Client: The target is an alphaproteobacterial protein containing a transcriptional coactivator p15 (PC4) C-terminal domain. Its site consists mostly of strands, with adjoining loops, and the binder is an antibody Fv.

Target: MSNSDTDTIVATIPKNATEELRVTLTSYNGHPLVDLRLFTEYRSTGEIGPTRKGLTVSVALLPQIIAGLQDAEAEARQRGLL

Starting design: VH: EVQLVQSGAEVKKPGESLKISCKGSGYTFTDYYIGWVRQMPGKGLEWMGIIDPEFGIVRYSPSFQGQVTISADKSITTAYLQWSSLKASDTAMYYCARLEKWFSTEGADLWGQGTLVTVSS VL: DIVMTQTPLSSPVTLGQPASISCRSSQSVSDSDGDKDLSWLQQRPGQPPRLLIYEASTRASGVPDRFSGSGAGTDFTLKISRVEAEDVGVYYCMQDYFRPDTFGGGTKVEIK

The predicted pose of the binder on its target:
């Protein structure tokens, strides 16, 4: 998945008792990337590891993604879902 | 037409190198992973590894790490599987398949026709 | 790696009769939202694999309704309600929740 020497976990968001979302700043071939991914416990090792559920994007898209998430939060509040 | 087209059958000797290809067409190539699957004669399917062709990131299955090289050239929508030194035990059918990247659950919905690799003295 | 165990290894079936194939994973391949990252593939003799069922129970496009999938957690089943001659081949389950993705060992369906 990633080159571990350049990866920085910038957020860990508990989803439930066994799963967490991780936001990771990483790079590949000189391209800065952000990964948002579901992690879970692998019973064979006892370690938390990545699942297929996630998205990797260029960091250049972050301002647009953040703006979109803020709009979604505002809409959710307007509808009383938050 | 949405398809994965693989390079033709290969007959090789032990110690030779080989690079086989998988060309995707009819869809946005970088929206999917490409995975390589080995099927030894008379045996089942096994994932060798998966590449994200947008960024070139490869994740190998443990038994194939260091044994093969997976790569892609997104400008020609092609993924590759490569050996630096073939062994007789590399004799198998090799398939490429695409896998959805996002939260999709449609696993391996498109497959190449296969490339038979025969390695013999 | 997540181990996928299929039974039976071979399923000889009289034409027009049902077949049932079991797949068990070493760890649940369902996420907390209930997604079931379990697929079934068909490989007819001399052909590449073909997706039949995804998300444990959803038929892929063009797959006849005599194929059905069920299950959750670690236990999944593929059923063929009335086996036809074109159904001869090897059937594989596949999980794609954990990395690396893994296949079951395969079940050969044949006409007896």
């Amino acid at each position: 998945m990633s080159n571990s020497d350049t990866d920085t976990i910038v957020a860990t968001i508990p989803k439930n008792a066994t799963e967490e979302l991780r936001v990771t700043l990483t790079s590949y071939n000189g391209h800065p990337l952000v990964d948002l991914r579901l992690f879970t416990e692998y019973r064979s090792t006892g370690e938390i590891g990545p699942t297929r559920k996630g998205l990797t994007v260029s960091v250049a898209l972050l301002p647009q993604i953040i703006a979109g998430l803020q709009d979604a939060e505002a809409e959710a509040r307007q509808r009383g879902l938050l | 037409e949405v398809q994965l087209v693989q390079s033709g059958a290969e007959v090789k000797k032990p110690g030779e190198s080989l690079k086989i290809s998988c060309k995707g067409s009819g869809y946005t190539f970088t929206d999917y992973y490409i995975g390589w699957v080995r099927q030894m004669p008379g045996k089942g399917l096994e994932w060798m590894g998966i590449i994200d062709p947008e960024f070139g990131i490869v994740r190998y299955s443990p038994s194939f790490q260091g044994q093969v090289t997976i790569s892609a050239d997104k400008s020609i929508t092609t993924a590759y599987l490569q050996w630096s030194s073939l062994k007789a035990s590399d004799t198998a059918m090799y398939y490429c398949a695409r896998l959805e990247k996002w939260f999709s659950t449609e696993g391996a919905d498109l497959w190449g026709q296969g490339t038979l690799v025969t390695v013999s003295s | 790696d997540i181990v996928m165990t299929q039974t039976p290894l071979s399923s000889p079936v009289t034409l027009g009769q049902p077949a049932s194939i079991s797949c068990r994973s070493s760890q649940s391949v369902s996420d907390s939202d209930g997604d079931k990252d379990l697929s079934w593939l068909q490989q007819r003799p001399g052909q590449p694999p073909r997706l039949l069922i995804y998300e444990a129970s959803t038929r892929a496009s063009g797959v006849p309704d005599r194929f059905s999938g069920s299950g959750a957690g670690t236990d999944f089943t593929l059923k063929i309600s009335r086996v036809e001659a074109e159904d001869v081949g090897v059937y594989y389950c596949m999980q794609d929740y954990f990395r690396p993705d893994t296949f079951g060992g395969g079940t050969k369906v044949e006409i007896k």

Consultant: None of these binders has been made or assayed; structures and outcomes alike are predictions. Numbering runs sequentially along each chain, with H: and L: marking the heavy and light chains and target residues left unprefixed.

At the start, the aspartates of CDR-L1 pair with Lys15 and Lys53, while CDR-L3 lies against Leu38, Thr40, Tyr42 and the loop around Arg52. CDR-H3 follows Arg52 through Leu55, and CDR-H2 covers Tyr28, Leu33 and Thr56.

Client: What does tyrosine in place of L:Asp37, in CDR-L1, do?

Consultant: This mutant scores above the start and becomes the working design. The aspartate's salt bridge to Lys53 goes, and the tyrosine only grazes Arg52 and Lys53. L:Asp33 picks up a bridge to Lys53, which may compensate, but CDR-L3 loses contacts, so the gain has no clear explanation.

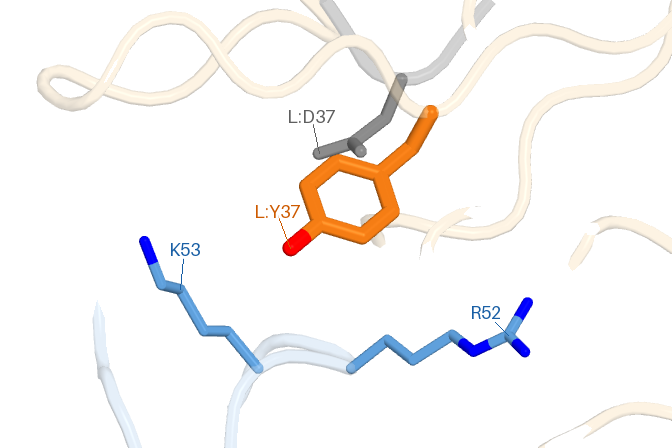
Tyrosine in place of L:Asp37 near Arg52 and Lys53, with the old side chain gray, the new one orange and target residues blue. Only one of the repeated predictions is pictured each time, with dashes for its possible hydrogen bonds; the text counts only contacts that most of the models share.

Client: And tyrosine in place of L:Phe98, in CDR-L3?

Consultant: That scores below the working design, so phenylalanine stays. Either ring rests against Thr40 and Tyr42. The added hydroxyl may suit this patch less well, and L:Ser32 loses a backbone hydrogen bond to Glu19, but other contacts form, leaving the cause uncertain.

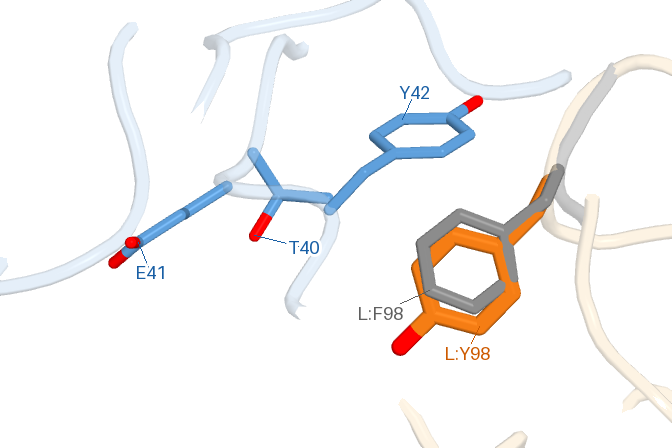
Tyrosine in place of L:Phe98, beside Thr40, Glu41 and Tyr42.

Client: What about tryptophan in place of both H:Val58 and L:Asp33, with valine in place of L:Phe98?

Consultant: The mutant scores far below the working design, with no reliable placement on the target. H:Val58 hardly reaches Tyr28, but the other replacements remove a charge paired with Lys15 and Lys53 and the ring against Tyr42. Either loss could matter.

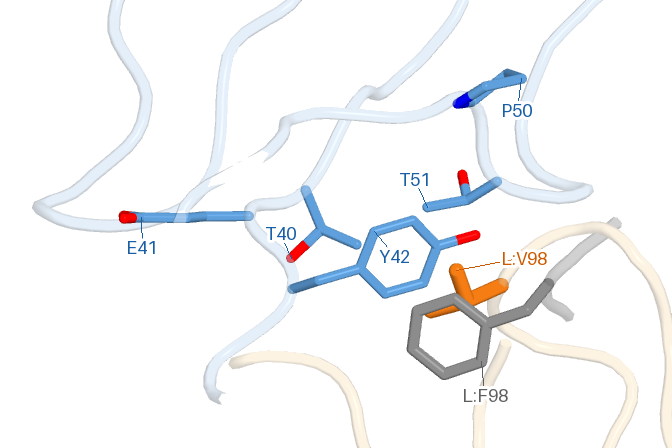
Valine in place of L:Phe98, near Thr40, Tyr42 and Pro50.

Client: In CDR-H3, how do lysine in place of H:Glu100 and glycine in place of H:Trp102 fare?

Consultant: Together they score above the working design, and both are carried forward. Lysine keeps the backbone hydrogen bond to Arg52, while glycine gives up tryptophan's packing against Leu55. Shedding bulk may let the loop settle along the target strand, though neither replacement can take sole credit.

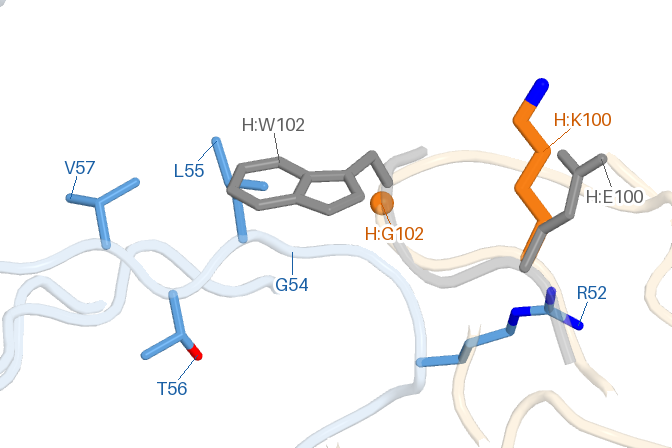
Lysine in place of H:Glu100 and glycine in place of H:Trp102, near Arg52, Gly54 and Leu55.

Client: Take leucine in place of H:Gly56, isoleucine in place of H:Val58 and phenylalanine in place of L:Tyr97.

Consultant: Scoring above the working design, this mutant takes over. In CDR-H2, the backbone hydrogen bond from H:56 moves from Tyr28 to Asn29, and the isoleucine makes no lasting contact. In CDR-L3, phenylalanine preserves the packing against Leu38 and Thr51 and the backbone pairing with Arg52. H:Glu106 also gains a backbone hydrogen bond to Arg52. Which replacement helps is unresolved.

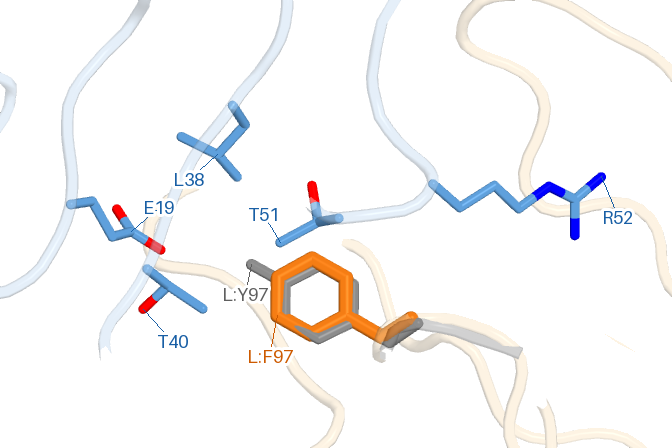
Phenylalanine in place of L:Tyr97, among Leu38, Thr51 and Arg52.

Client: What happens with glutamate in place of H:Lys100 and tryptophan in place of H:Phe103?

Consultant: The pair scores below the working design and is dropped. H:100 bonds to Arg52 through the backbone either way. Tryptophan still meets Lys53 and Gly54 but loses phenylalanine's contact with Leu55, and some contacts to Arg52 lapse elsewhere. The larger ring may fit less well, though the charge reversal could also contribute.

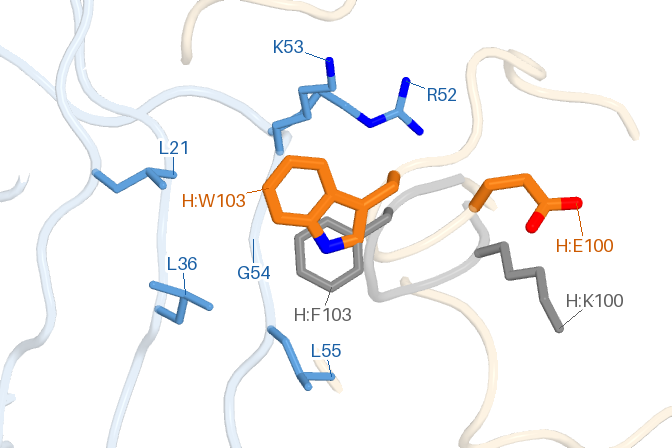
Glutamate in place of H:Lys100 and tryptophan in place of H:Phe103, alongside Arg52 through Leu55.

Client: Suppose we have glutamine in place of H:Glu106, arginine in place of L:Ser32 and serine in place of L:Phe97.

Consultant: That scores far below the working design and yields no trustworthy complex. The small L:Ser32 hydrogen-bonds to Lys15, Asn16 and Glu19, where arginine could crowd its neighbors and repel the lysine. Serine at L:97 removes the ring covering Leu38 and Thr51. What becomes of the bond from H:106 to Arg52 is unknown.

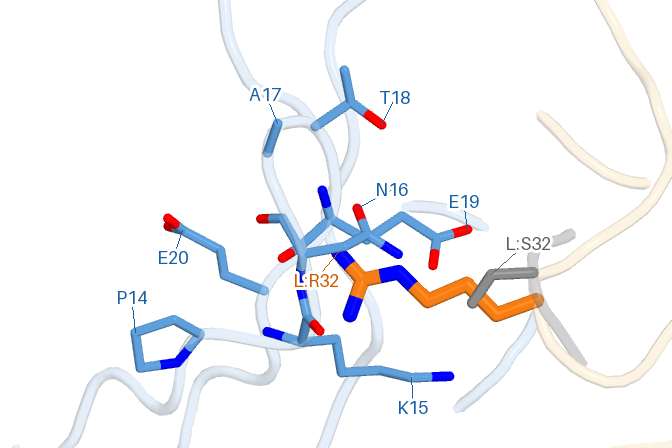
Arginine in place of L:Ser32, overlaid on the earlier pose near Lys15, Asn16 and Glu19.

Client: How about tyrosine in place of H:Ser104, tryptophan in place of L:Tyr37 and lysine in place of L:Phe98?

Consultant: This combination also scores far below the working design, without a dependable pose. H:Ser104 has a backbone hydrogen bond to Arg52, and L:Tyr37 now leans on that arginine, so larger rings might crowd it. Lysine meanwhile puts a charge where a ring meets Thr40 and Tyr42.

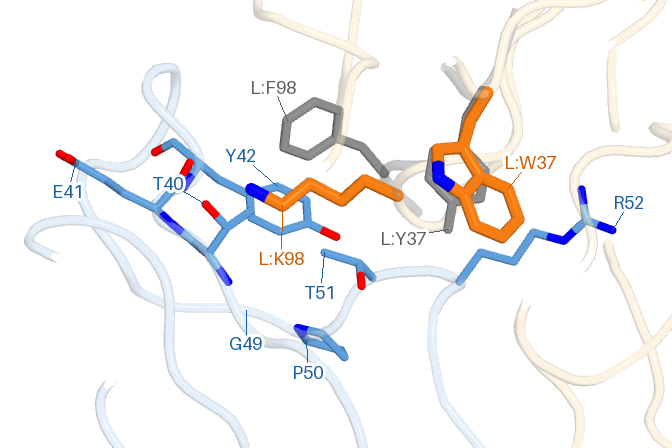
Lysine in place of L:Phe98 and tryptophan in place of L:Tyr37, overlaid on the earlier pose near Thr40, Tyr42 and Arg52.

Client: And tryptophan in place of H:Arg59, lysine in place of H:Gly102 and serine in place of L:Phe97?

Consultant: They score far below the working design, and the binder's position is uncertain. H:Arg59 only brushes Tyr28. Likelier causes are the lost ring against Leu38 and Thr51, or a long, positive side chain at H:102 close to Arg52, but these cannot be separated.

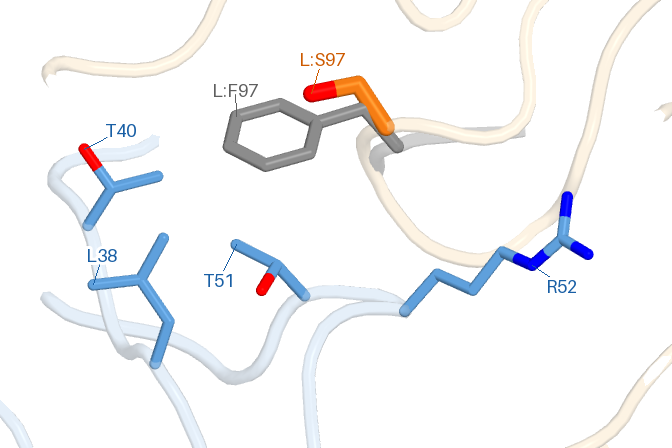
Serine in place of L:Phe97, overlaid on the earlier pose beside Leu38, Thr51 and Arg52.

Client: What of serine in place of H:Phe55 with asparagine in place of L:Tyr37?

Consultant: The working design scores far above this mutant. H:Phe55, in CDR-H2, covers Leu33, Thr56 and Val57, a largely hydrophobic patch that serine scarcely reaches. Asparagine trades packing against Arg52 for a hydrogen bond, while CDR-H3 loses contacts with Arg52 and Leu55. Uncovering the patch is a plausible cost, though it is not isolated here.

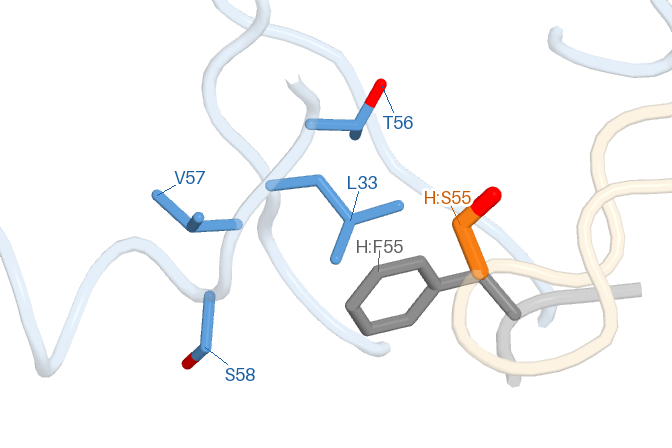
Serine in place of H:Phe55, facing Leu33, Thr56 and Val57.

Client: How does asparagine in place of L:Phe98 do alone?

Consultant: It scores far below the working design. Asparagine still touches Tyr42 but no longer Thr40, suggesting that a small polar amide cannot stand in for a broad nonpolar ring spanning both.

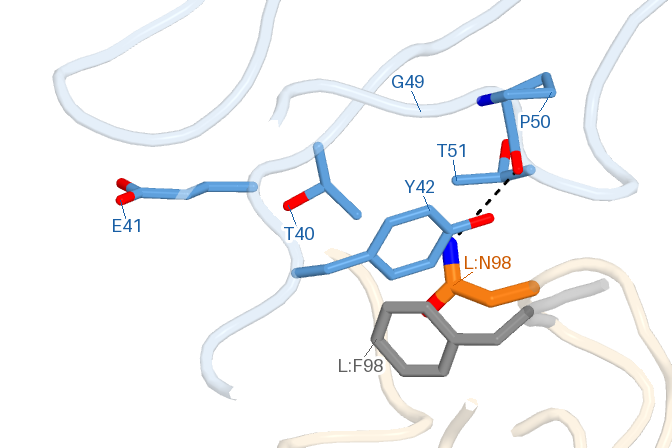
Asparagine in place of L:Phe98, near Thr40, Tyr42 and Pro50.

Client: And tyrosine back in place of L:Phe97?

Consultant: The two score about level, and phenylalanine is retained. Both rings lie against Leu38 and Thr51 with the same backbone pairing to Arg52. Although some other contacts to Arg52 slip, the hydroxyl seems to matter little here.

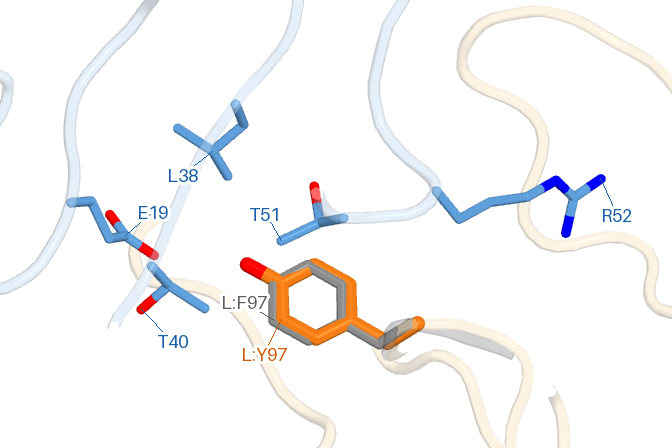
Tyrosine in place of L:Phe97, near Glu19, Leu38, Thr51 and Arg52.

Client: What about aspartate back in place of L:Tyr37?

Consultant: It scores on a par with the working design, which keeps tyrosine. Packing against Arg52 gives way to a salt bridge with Lys53, which L:Asp33 relinquishes, and the backbone of H:Gly102 pairs with that of Gly54. Tyrosine's earlier advantage therefore seems to depend on the surrounding sequence.

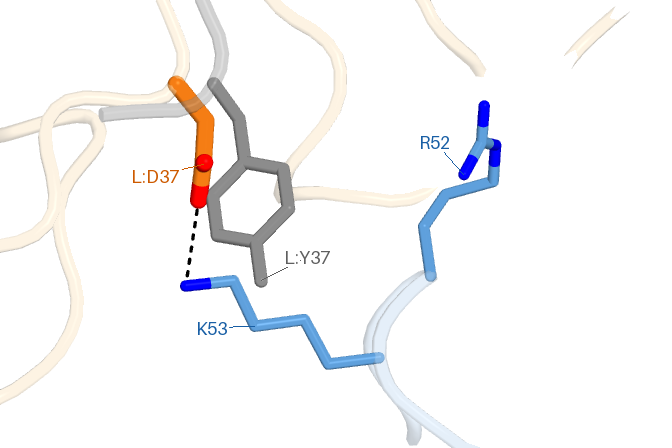
Aspartate in place of L:Tyr37, beside Arg52 and Lys53.

Client: Where does leucine in place of H:Gly102 land?

Consultant: It scores far below the working design. Leucine packs against Leu55, which glycine merely skims, but H:Phe103 loses Gly54 and H:Glu106 loses its bond to Arg52. Bulk here probably disturbs the rest of CDR-H3, consistent with the gain when tryptophan is removed in the earlier pair.

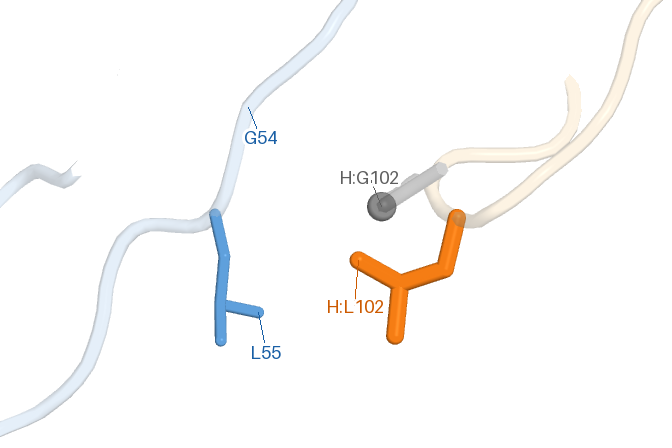
Leucine in place of H:Gly102, next to Gly54 and Leu55.

Client: Consider glutamine in place of L:Asp31 and tyrosine in place of L:Asp35.

Consultant: With both, the mutant scores far below the working design, and no credible pose emerges. Each of these CDR-L1 aspartates forms a salt bridge with Lys53, so neutral replacements presumably dismantle much of the acidic cradle around that lysine.

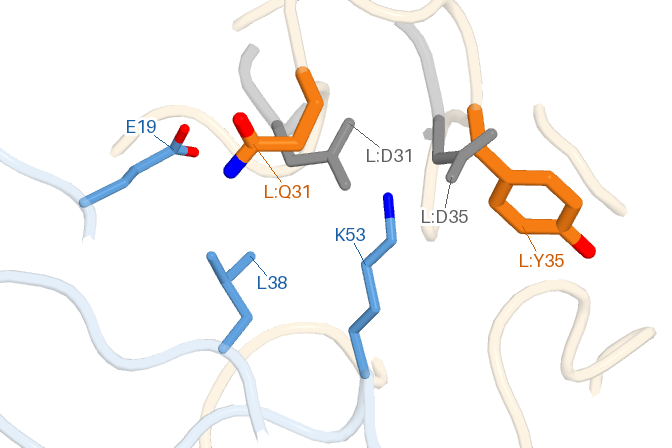
Glutamine in place of L:Asp31 and tyrosine in place of L:Asp35, overlaid on the earlier pose near Glu19, Leu38 and Lys53.

Client: What does tyrosine in place of H:Leu56 do?

Consultant: It scores about even with the working design, so leucine remains. The backbone hydrogen bond shifts from Asn29 to Asn3, and new contacts elsewhere with Met1 and Pro50 bring no net benefit. This position may be tolerant because its bonding involves the backbone.

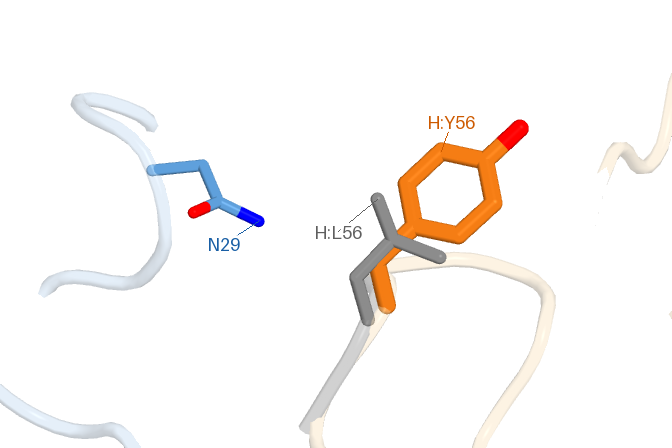
Tyrosine in place of H:Leu56, near Asn29.

Client: And threonine in place of L:Asp31 by itself?

Consultant: That single replacement scores far below the working design and leaves the binder without a convincing placement. Threonine cannot form aspartate's salt bridge to Lys53, and the neighboring aspartates apparently cannot make up for it.

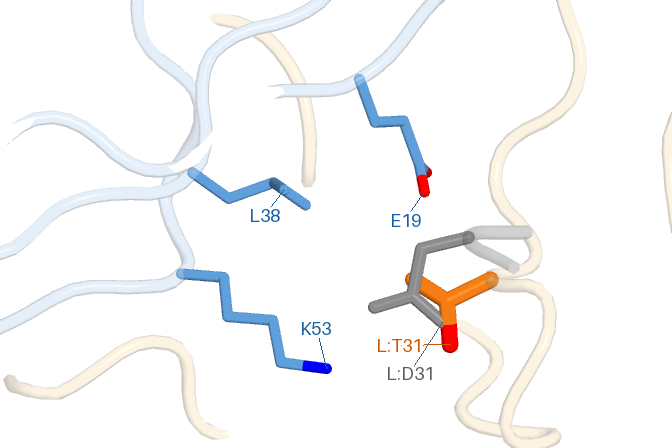
Threonine in place of L:Asp31, overlaid on the earlier pose near Glu19, Leu38 and Lys53.

Client: How about threonine in place of H:Ser104, glutamate in place of H:Thr105 and serine in place of L:Phe98?

Consultant: This mutant scores far below the working design, with no reliable complex to inspect. The heavy-chain replacements lie by Arg52, which H:Ser104 bonds through the backbone and H:Thr105 only grazes. Losing the ring against Thr40 and Tyr42 fits the other results at L:98, though all three may contribute.

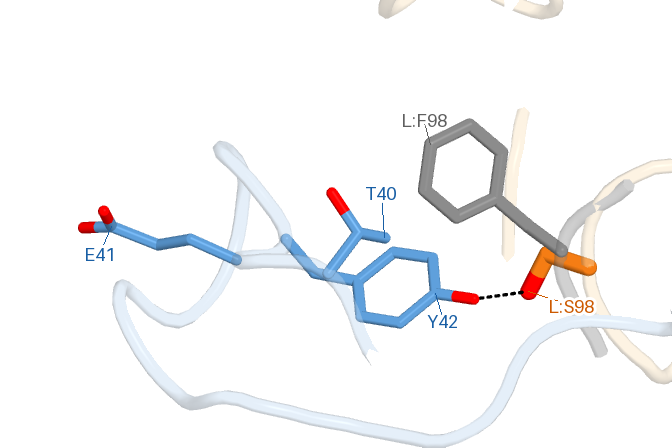
Serine in place of L:Phe98, beside Thr40, Glu41 and Tyr42.

Client: Which design is best overall?

Consultant: The working design with leucine at H:56, isoleucine at H:58, lysine at H:100, glycine at H:102, tyrosine at L:37 and phenylalanine at L:97. It scores far above the start, and its interface is predicted with moderate confidence.

Final design: VH: EVQLVQSGAEVKKPGESLKISCKGSGYTFTDYYIGWVRQMPGKGLEWMGIIDPEFLIIRYSPSFQGQVTISADKSITTAYLQWSSLKASDTAMYYCARLKKGFSTEGADLWGQGTLVTVSS VL: DIVMTQTPLSSPVTLGQPASISCRSSQSVSDSDGDKYLSWLQQRPGQPPRLLIYEASTRASGVPDRFSGSGAGTDFTLKISRVEAEDVGVYYCMQDFFRPDTFGGGTKVEIK

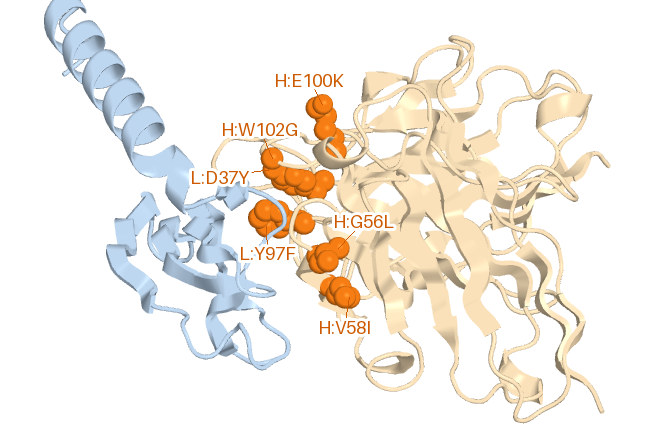
The whole final complex, with the target pale blue, the binder pale orange and side chains that differ from the start as orange spheres.

Client: So what does this target want from a binder?

Consultant: The predictions favor an acidic CDR-L1 around Lys15 and Lys53, most clearly aspartate at L:31, and phenylalanine at L:98 against Thr40 and Tyr42, where even tyrosine falls short. They also favor glycine at H:102, probably because it leaves CDR-H3 room to lie along Arg52 through Leu55.

Combined replacements suggest, less firmly, keeping L:Asp33 and L:Asp35, a small hydrogen-bonding residue at L:32, phenylalanine at H:55 and H:103, and an aromatic ring at L:97 over Leu38 and Thr51. There is latitude for phenylalanine or tyrosine at L:97, tyrosine or aspartate at L:37, and leucine or tyrosine at H:56. For predicted binding, avoid neutralizing the partners of Lys53, exchanging the phenylalanines at the interface for small or charged residues, and adding bulk at H:102.